Designing a minibinder for a Rhodobacterales uroporphyrinogen III synthase domain

The target is a tetrapyrrole biosynthesis uroporphyrinogen III synthase domain-containing protein from Rhodobacterales.

Target sequence: MCMKDVVFIGDHRQAALFHEAGIASYAPPVGHLAERVLAERSRCRVLAMTERTLRALPADLARELRASRWPRLEVLPEIETGGACAMLLQSLLPNGKNTRSASA

Starting binder: GTEQIRRAIREIIRAIRQKARERGDAGSPARRIRIIIVDFIETIDTLRNLIRRGRLSARTRRILERIIRALRRQIRRIFRQ

Here is the predicted structure of the unmutated complex.
Amino acid sequence: MCMKDVVFIGDHRQAALFHEAGIASYAPPVGHLAERVLAERSRCRVLAMTERTLRALPADLARELRASRWPRLEVLPEIETGGACAMLLQSLLPNGKNTRSASA
Amino acid sequence: GTEQIRRAIREIIRAIRQKARERGDAGSPARRIRIIIVDFIETIDTLRNLIRRGRLSARTRRILERIIRALRRQIRRIFRQ
Repeated sequence: MCMKDVVFIGDHRQAALFHEAGIASYAPPVGHLAERVLAERSRCRVLAMTERTLRALPADLARELRASRWPRLEVLPEIETGGACAMLLQSLLPNGKNTRSASA
Repeated sequence: GTEQIRRAIREIIRAIRQKARERGDAGSPARRIRIIIVDFIETIDTLRNLIRRGRLSARTRRILERIIRALRRQIRRIFRQ
């Protein structure tokens, strides 16, 4: 049986972001969330999701996940798309012109 | 060179950690770490989009790909703690 290091479960947008970061990710259809969580919790060391996803689970399952030592539940802040360090990245590229208001 | 790239990676990680500190307010160390994970994920997405646009030199693309690999390693390291 193949044991995964980390599995992320969330909506399509969130799962795509984690996939781009090289993390096994799933965006189960409406009504299949709990089923996917049950399937993956025996196959990973860390199960990651947002609080919104955790709240969408049946309360008893969510309680089990919070108490679980294996996998460890990692509850993440809501994920927003966008560049976190765009100014720093621009200064590292050959076209290092920066027009942001930080310059006076 | 290789040392310039390593220095750039350290500066990006430092900048992300600083932003997480600012966004975390009075949050616990655990909350701060989770914000850092999300910020690393968002940074990777930004870098992937820059590469996809296809207007970068081969050298610049290679630099961005090295940064992405470094960020992936940081995310995995954090999850393994």

All structures and binding changes here were computed, and none was measured experimentally.

1. The first candidate put phenylalanine in place of Val38 and glutamine in place of Glu42, both in the binder's second helix. Val38 had rested against the target's Pro77 and Ile79, and Glu42 had hydrogen-bonded to its Glu80 backbone. Predicted affinity decreased sharply against the starting design, the initial reference. No reliable complex emerged, though the ring may have crowded the target loop.

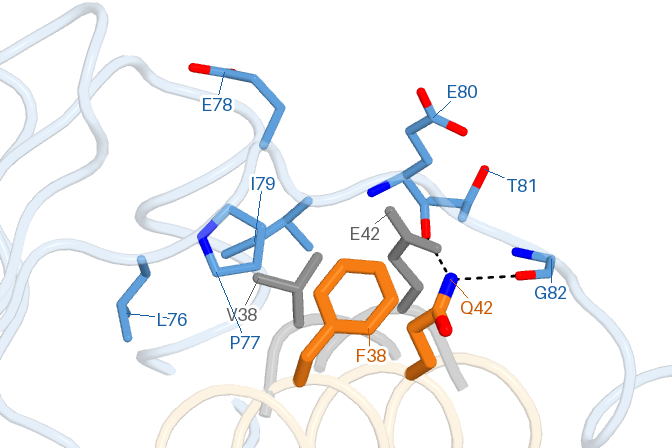
Phe38 and Gln42 near target residues Leu76 to Gly82, with old side chains gray, new ones orange and the target blue. The close-ups each come from a single predicted structure, whose polar contacts are dashed; some don't hold up in repeat predictions, and the text doesn't count them.

2. Next came leucine in place of Ile41, which touched the target's Leu17 and Phe18, and glutamate in place of Asp45, also against Leu17. The pair was predicted to diminish binding greatly. The binder's placement became uncertain, leaving the cause unclear.

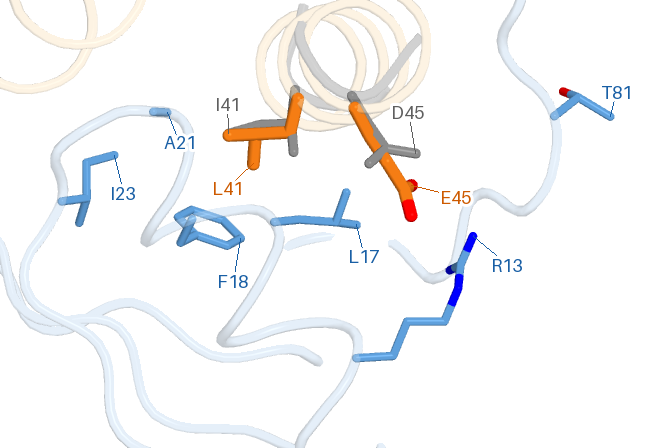
Leu41 and Glu45 with the target's Leu17, Phe18 and Ala21.

3. Glutamate in place of Asp45, beside the target's Leu17, was then tried alone. Predicted affinity decreased, though less steeply, again without a dependable pose. A longer acidic side chain may have approached the target's Glu20 and been repelled.

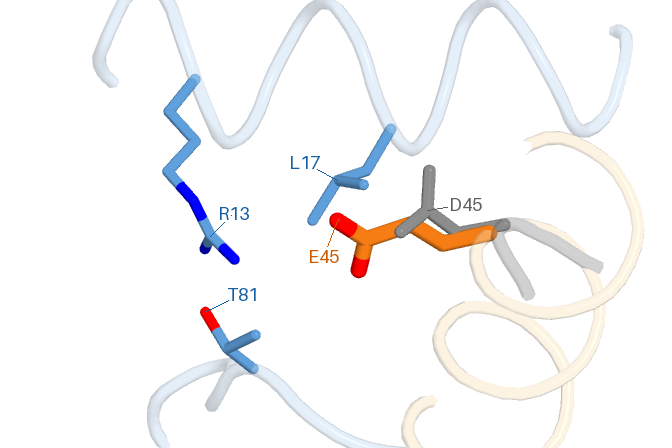
Glu45 with the target's Arg13, Leu17 and Thr81.

4. This candidate had tyrosine in place of Arg34 and valine in place of Asp39, both in helix 2. Arg34 had formed a salt bridge with the target's Glu74 and leaned on Leu76, while Asp39 had no steady partner. Predicted affinity fell steeply. No convincing complex formed, plausibly because tyrosine could not replace the charge pairing.

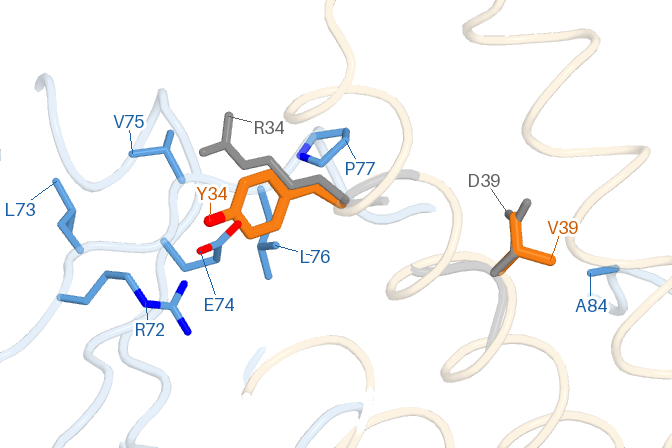
Tyr34 and Val39, overlaid on the reference pose, near the target's Glu74, Leu76 and Ala84.

5. Serine in place of the unengaged Asp39 came with arginine in place of Leu47, which lay against the target's Leu89. A large decrease in affinity was predicted. The pose was unreliable, and a charge on that greasy contact was one possible culprit, although both failed poses involving Asp39 left its role open.

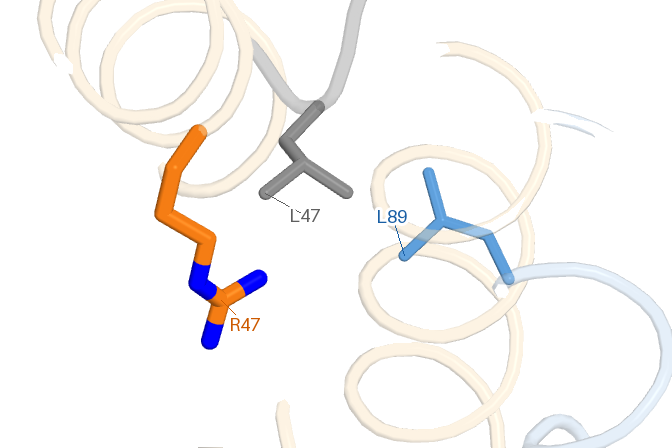
Arg47, overlaid on the reference pose, beside the target's Leu89.

6. Helix 2 received histidine in place of Asp45, next to the target's Leu17, and tyrosine in place of Thr46, which only grazed its Gly82. Together they were predicted to boost binding greatly, and this candidate became the reference. His45 kept Leu17 and hydrogen-bonded to the target's Glu20, which lost its salt bridge to the binder's Arg48. Tyr46 reached the target's Ala86 and Leu89. Removing an acid near Glu20 and covering more nonpolar surface could both have helped.

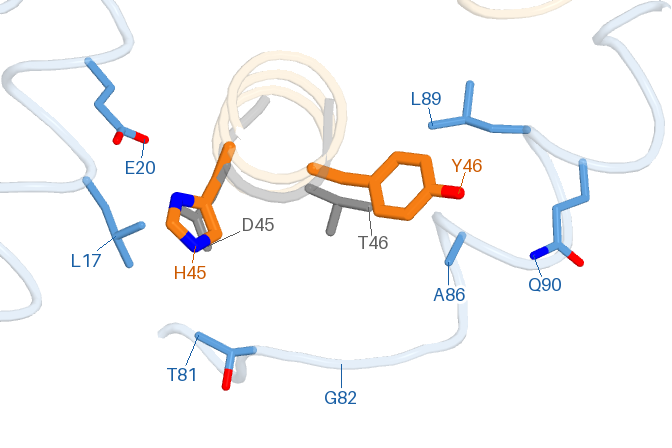
His45 and Tyr46 with the target's Leu17, Glu20, Ala86 and Leu89.

7. Alanine went in place of Arg80, near the end of helix 3, where arginine now only brushed the target's Asp5 and Arg45. Predicted affinity was essentially unchanged, so the reference stayed. Alanine kept a faint touch on Arg45, suggesting arginine had contributed little here.

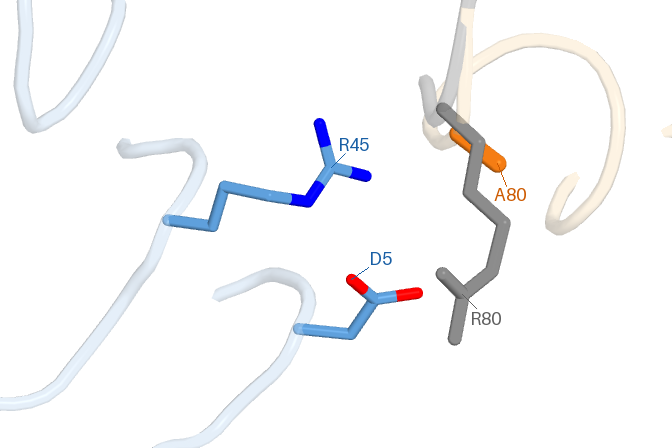
Ala80 near the target's Asp5 and Arg45.

8. This candidate carried leucine in place of Ile16 in helix 1 and tryptophan in place of Phe79 in helix 3. Ile16 had skimmed the target's Leu88, while Phe79 had nestled against its Val6, Val46 and Glu74 and made a backbone hydrogen bond to its Arg72. The substitutions were predicted to diminish binding. Yet Leu16 reached the target's Cys85, and Trp79 added Phe18, Ile23, Ala48 and Leu76. These richer contacts did not explain the decline.

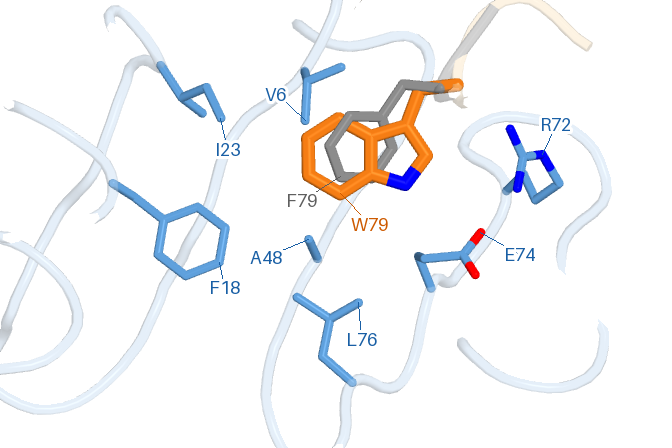
Trp79 among the target's Val6, Phe18, Ile23, Glu74 and Leu76.

9. Glutamate was tried in place of Gln4, a helix 1 residue with no lasting target contact. Predicted affinity held about level, and the reference was retained. Glu4 found no partner either, which probably explained the indifference despite a few added contacts elsewhere.

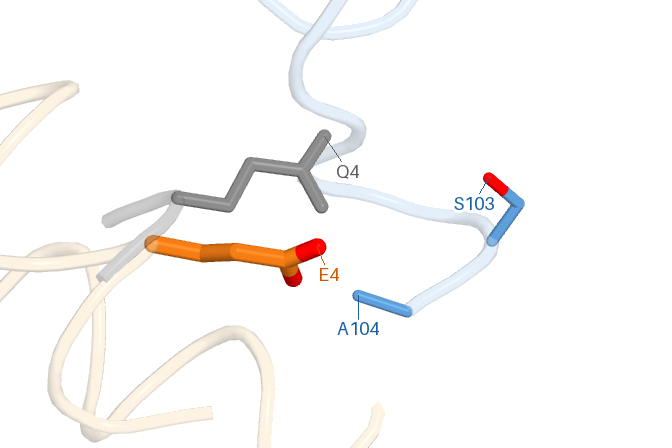
Glu4 with the target's Ser103 and Ala104.

10. Glutamate in place of Ala15, where helix 1 met the target's Leu88, was combined with valine in place of Arg80, loosely beside its Asp5 and Arg45. Predicted affinity decreased. Glu15 still met Leu88 and Val80 settled against Asp5, so each paired an acid with a nonpolar group, a likely mismatch.

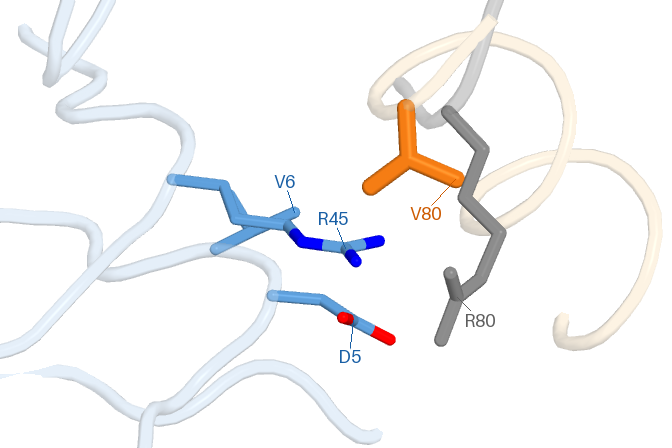
Val80 with the target's Asp5, Val6 and Arg45.

11. The sole substitution here was threonine in place of Ile41, against the target's Leu17 and Phe18. It was predicted to diminish binding severely. Thr41 touched the same residues, but its smaller, polar side chain presumably filled this hydrophobic patch poorly. With the earlier leucine candidate, this suggested a need for isoleucine's particular shape.

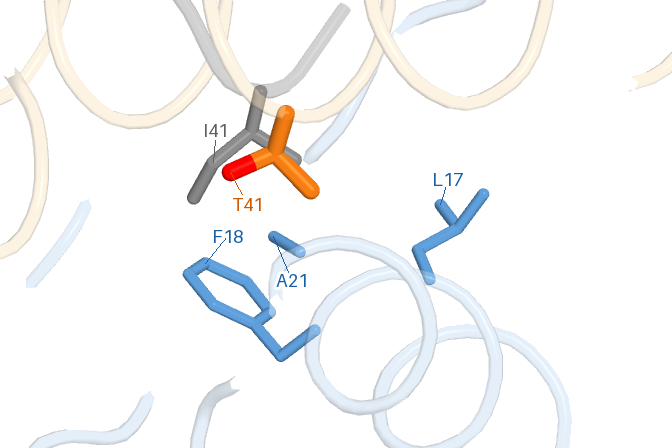
Thr41 facing the target's Leu17, Phe18 and Ala21.

12. Aspartate went in place of both Ala15, against the target's Leu88, and Arg55, a loop residue without a steady partner. Predicted affinity went down. Asp15 stayed on Leu88 and Asp55 remained unengaged. As with Glu15, charge beside leucine seemed unfavorable, though neither acid was tested alone.

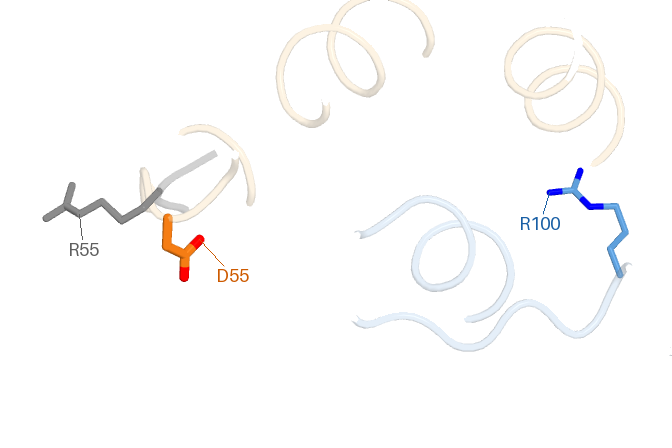
Asp55 and the target's Arg100.

13. Serine took the place of Thr43, which pressed on the target's Leu89 from helix 2. Predicted affinity increased, making this the new reference. Ser43 only lightly touched the target's Cys85 and Leu89. The binder's Asp39, Glu42 and Leu64 gained contacts with Cys85, Thr81 and Leu93 respectively, although Glu42 lost its hydrogen bond to Glu80. Dropping a methyl group perhaps let the helices settle together better.

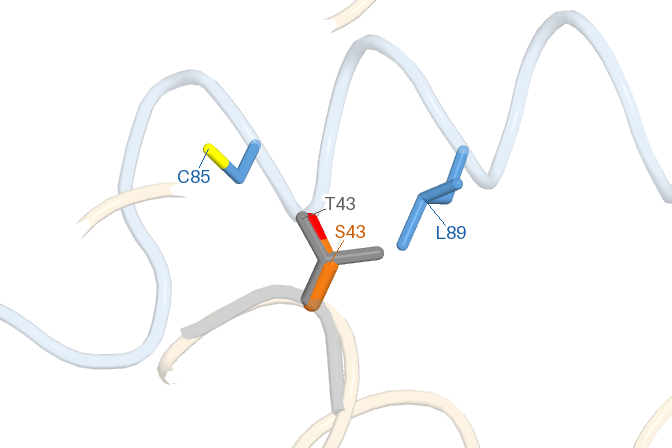
Ser43 beside the target's Cys85 and Leu89.

14. Proline was then put in place of Ser43, with its light hold on the target's Cys85 and Leu89. The result was a large decrease in predicted affinity. No trustworthy pose remained, probably because proline, lacking a backbone hydrogen bond donor, disrupted helix 2.

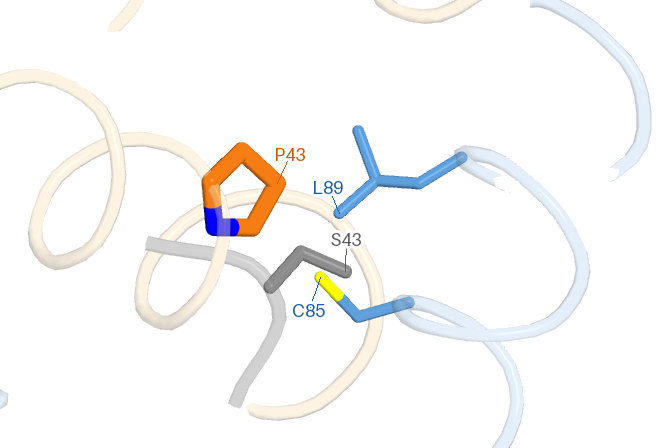
Pro43 with the target's Cys85 and Leu89.

15. Leucine in place of Val38, against the target's Pro77 and Ile79, accompanied alanine in place of Arg80, which in this reference formed a salt bridge with its Asp5. This was predicted to diminish binding. Leu38 added the target's Phe18 and Leu76, while Ala80 lost contact. Since Ala80 had been tolerated earlier, excess bulk at 38 seemed likelier, as with phenylalanine, but the lost bridge could have mattered.

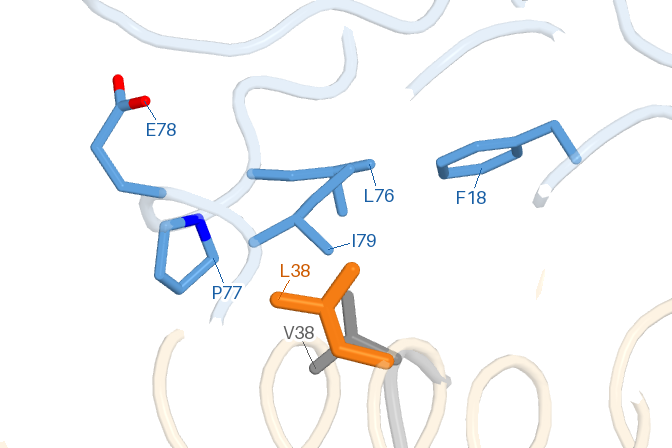
Leu38 among the target's Phe18, Leu76, Pro77 and Ile79.

16. Helix 3 received leucine in place of Thr60, which had no steady contact, and tyrosine in place of Leu64, which touched the target's Leu93. The pair was predicted to boost binding and was kept. Leu60 lay against the target's Pro94 and Asn95, while Tyr64 covered Leu93 and Pro94 and hydrogen-bonded to the Pro94 backbone. Together they likely extended the interface along this loop.

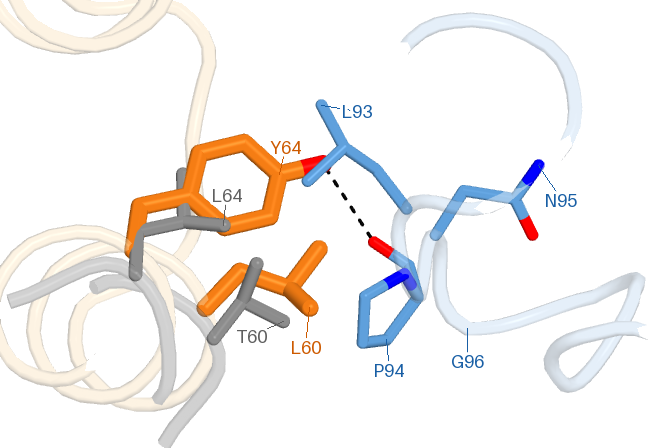
Leu60 and Tyr64 beside the target's Leu93, Pro94 and Asn95.

That candidate was the best overall, carrying Ser43, His45, Tyr46, Leu60 and Tyr64. Its interface was modelled with confidence, and its predicted affinity was far above the starting design's.

Final binder: GTEQIRRAIREIIRAIRQKARERGDAGSPARRIRIIIVDFIESIHYLRNLIRRGRLSARLRRIYERIIRALRRQIRRIFRQ

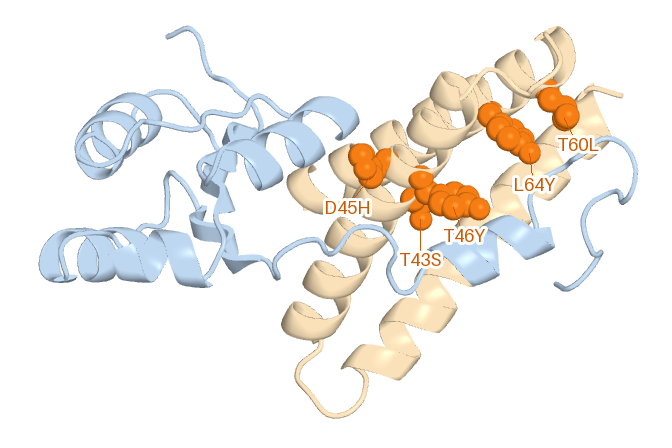
The final complex, with the target pale blue, the binder pale orange and the substituted side chains as orange spheres.

The predictions favored a binder anchored by helix 2, with isoleucine at 41 against the target's Leu17 and Phe18, a compact valine at 38 against Pro77 and Ile79, and a small serine at 43. The best designs paired histidine at 45, bonded to the target's Glu20, with tyrosine at 46 over Ala86 and Leu89. They kept the binder's Arg34 and Arg52 opposite the target's Glu74 and Glu20, along with nonpolar Ala15, Leu47 and Phe79. Leucine at 60 and tyrosine at 64 together suited the target loop around Pro94.

The predictions disfavored glutamate at binder position 45, threonine at 41 and proline at 43. Less certainly, because they came in pairs, they also argued against charge at 15 or 47 and extra bulk at 38 or 79, where more contacts did not mean higher predicted affinity.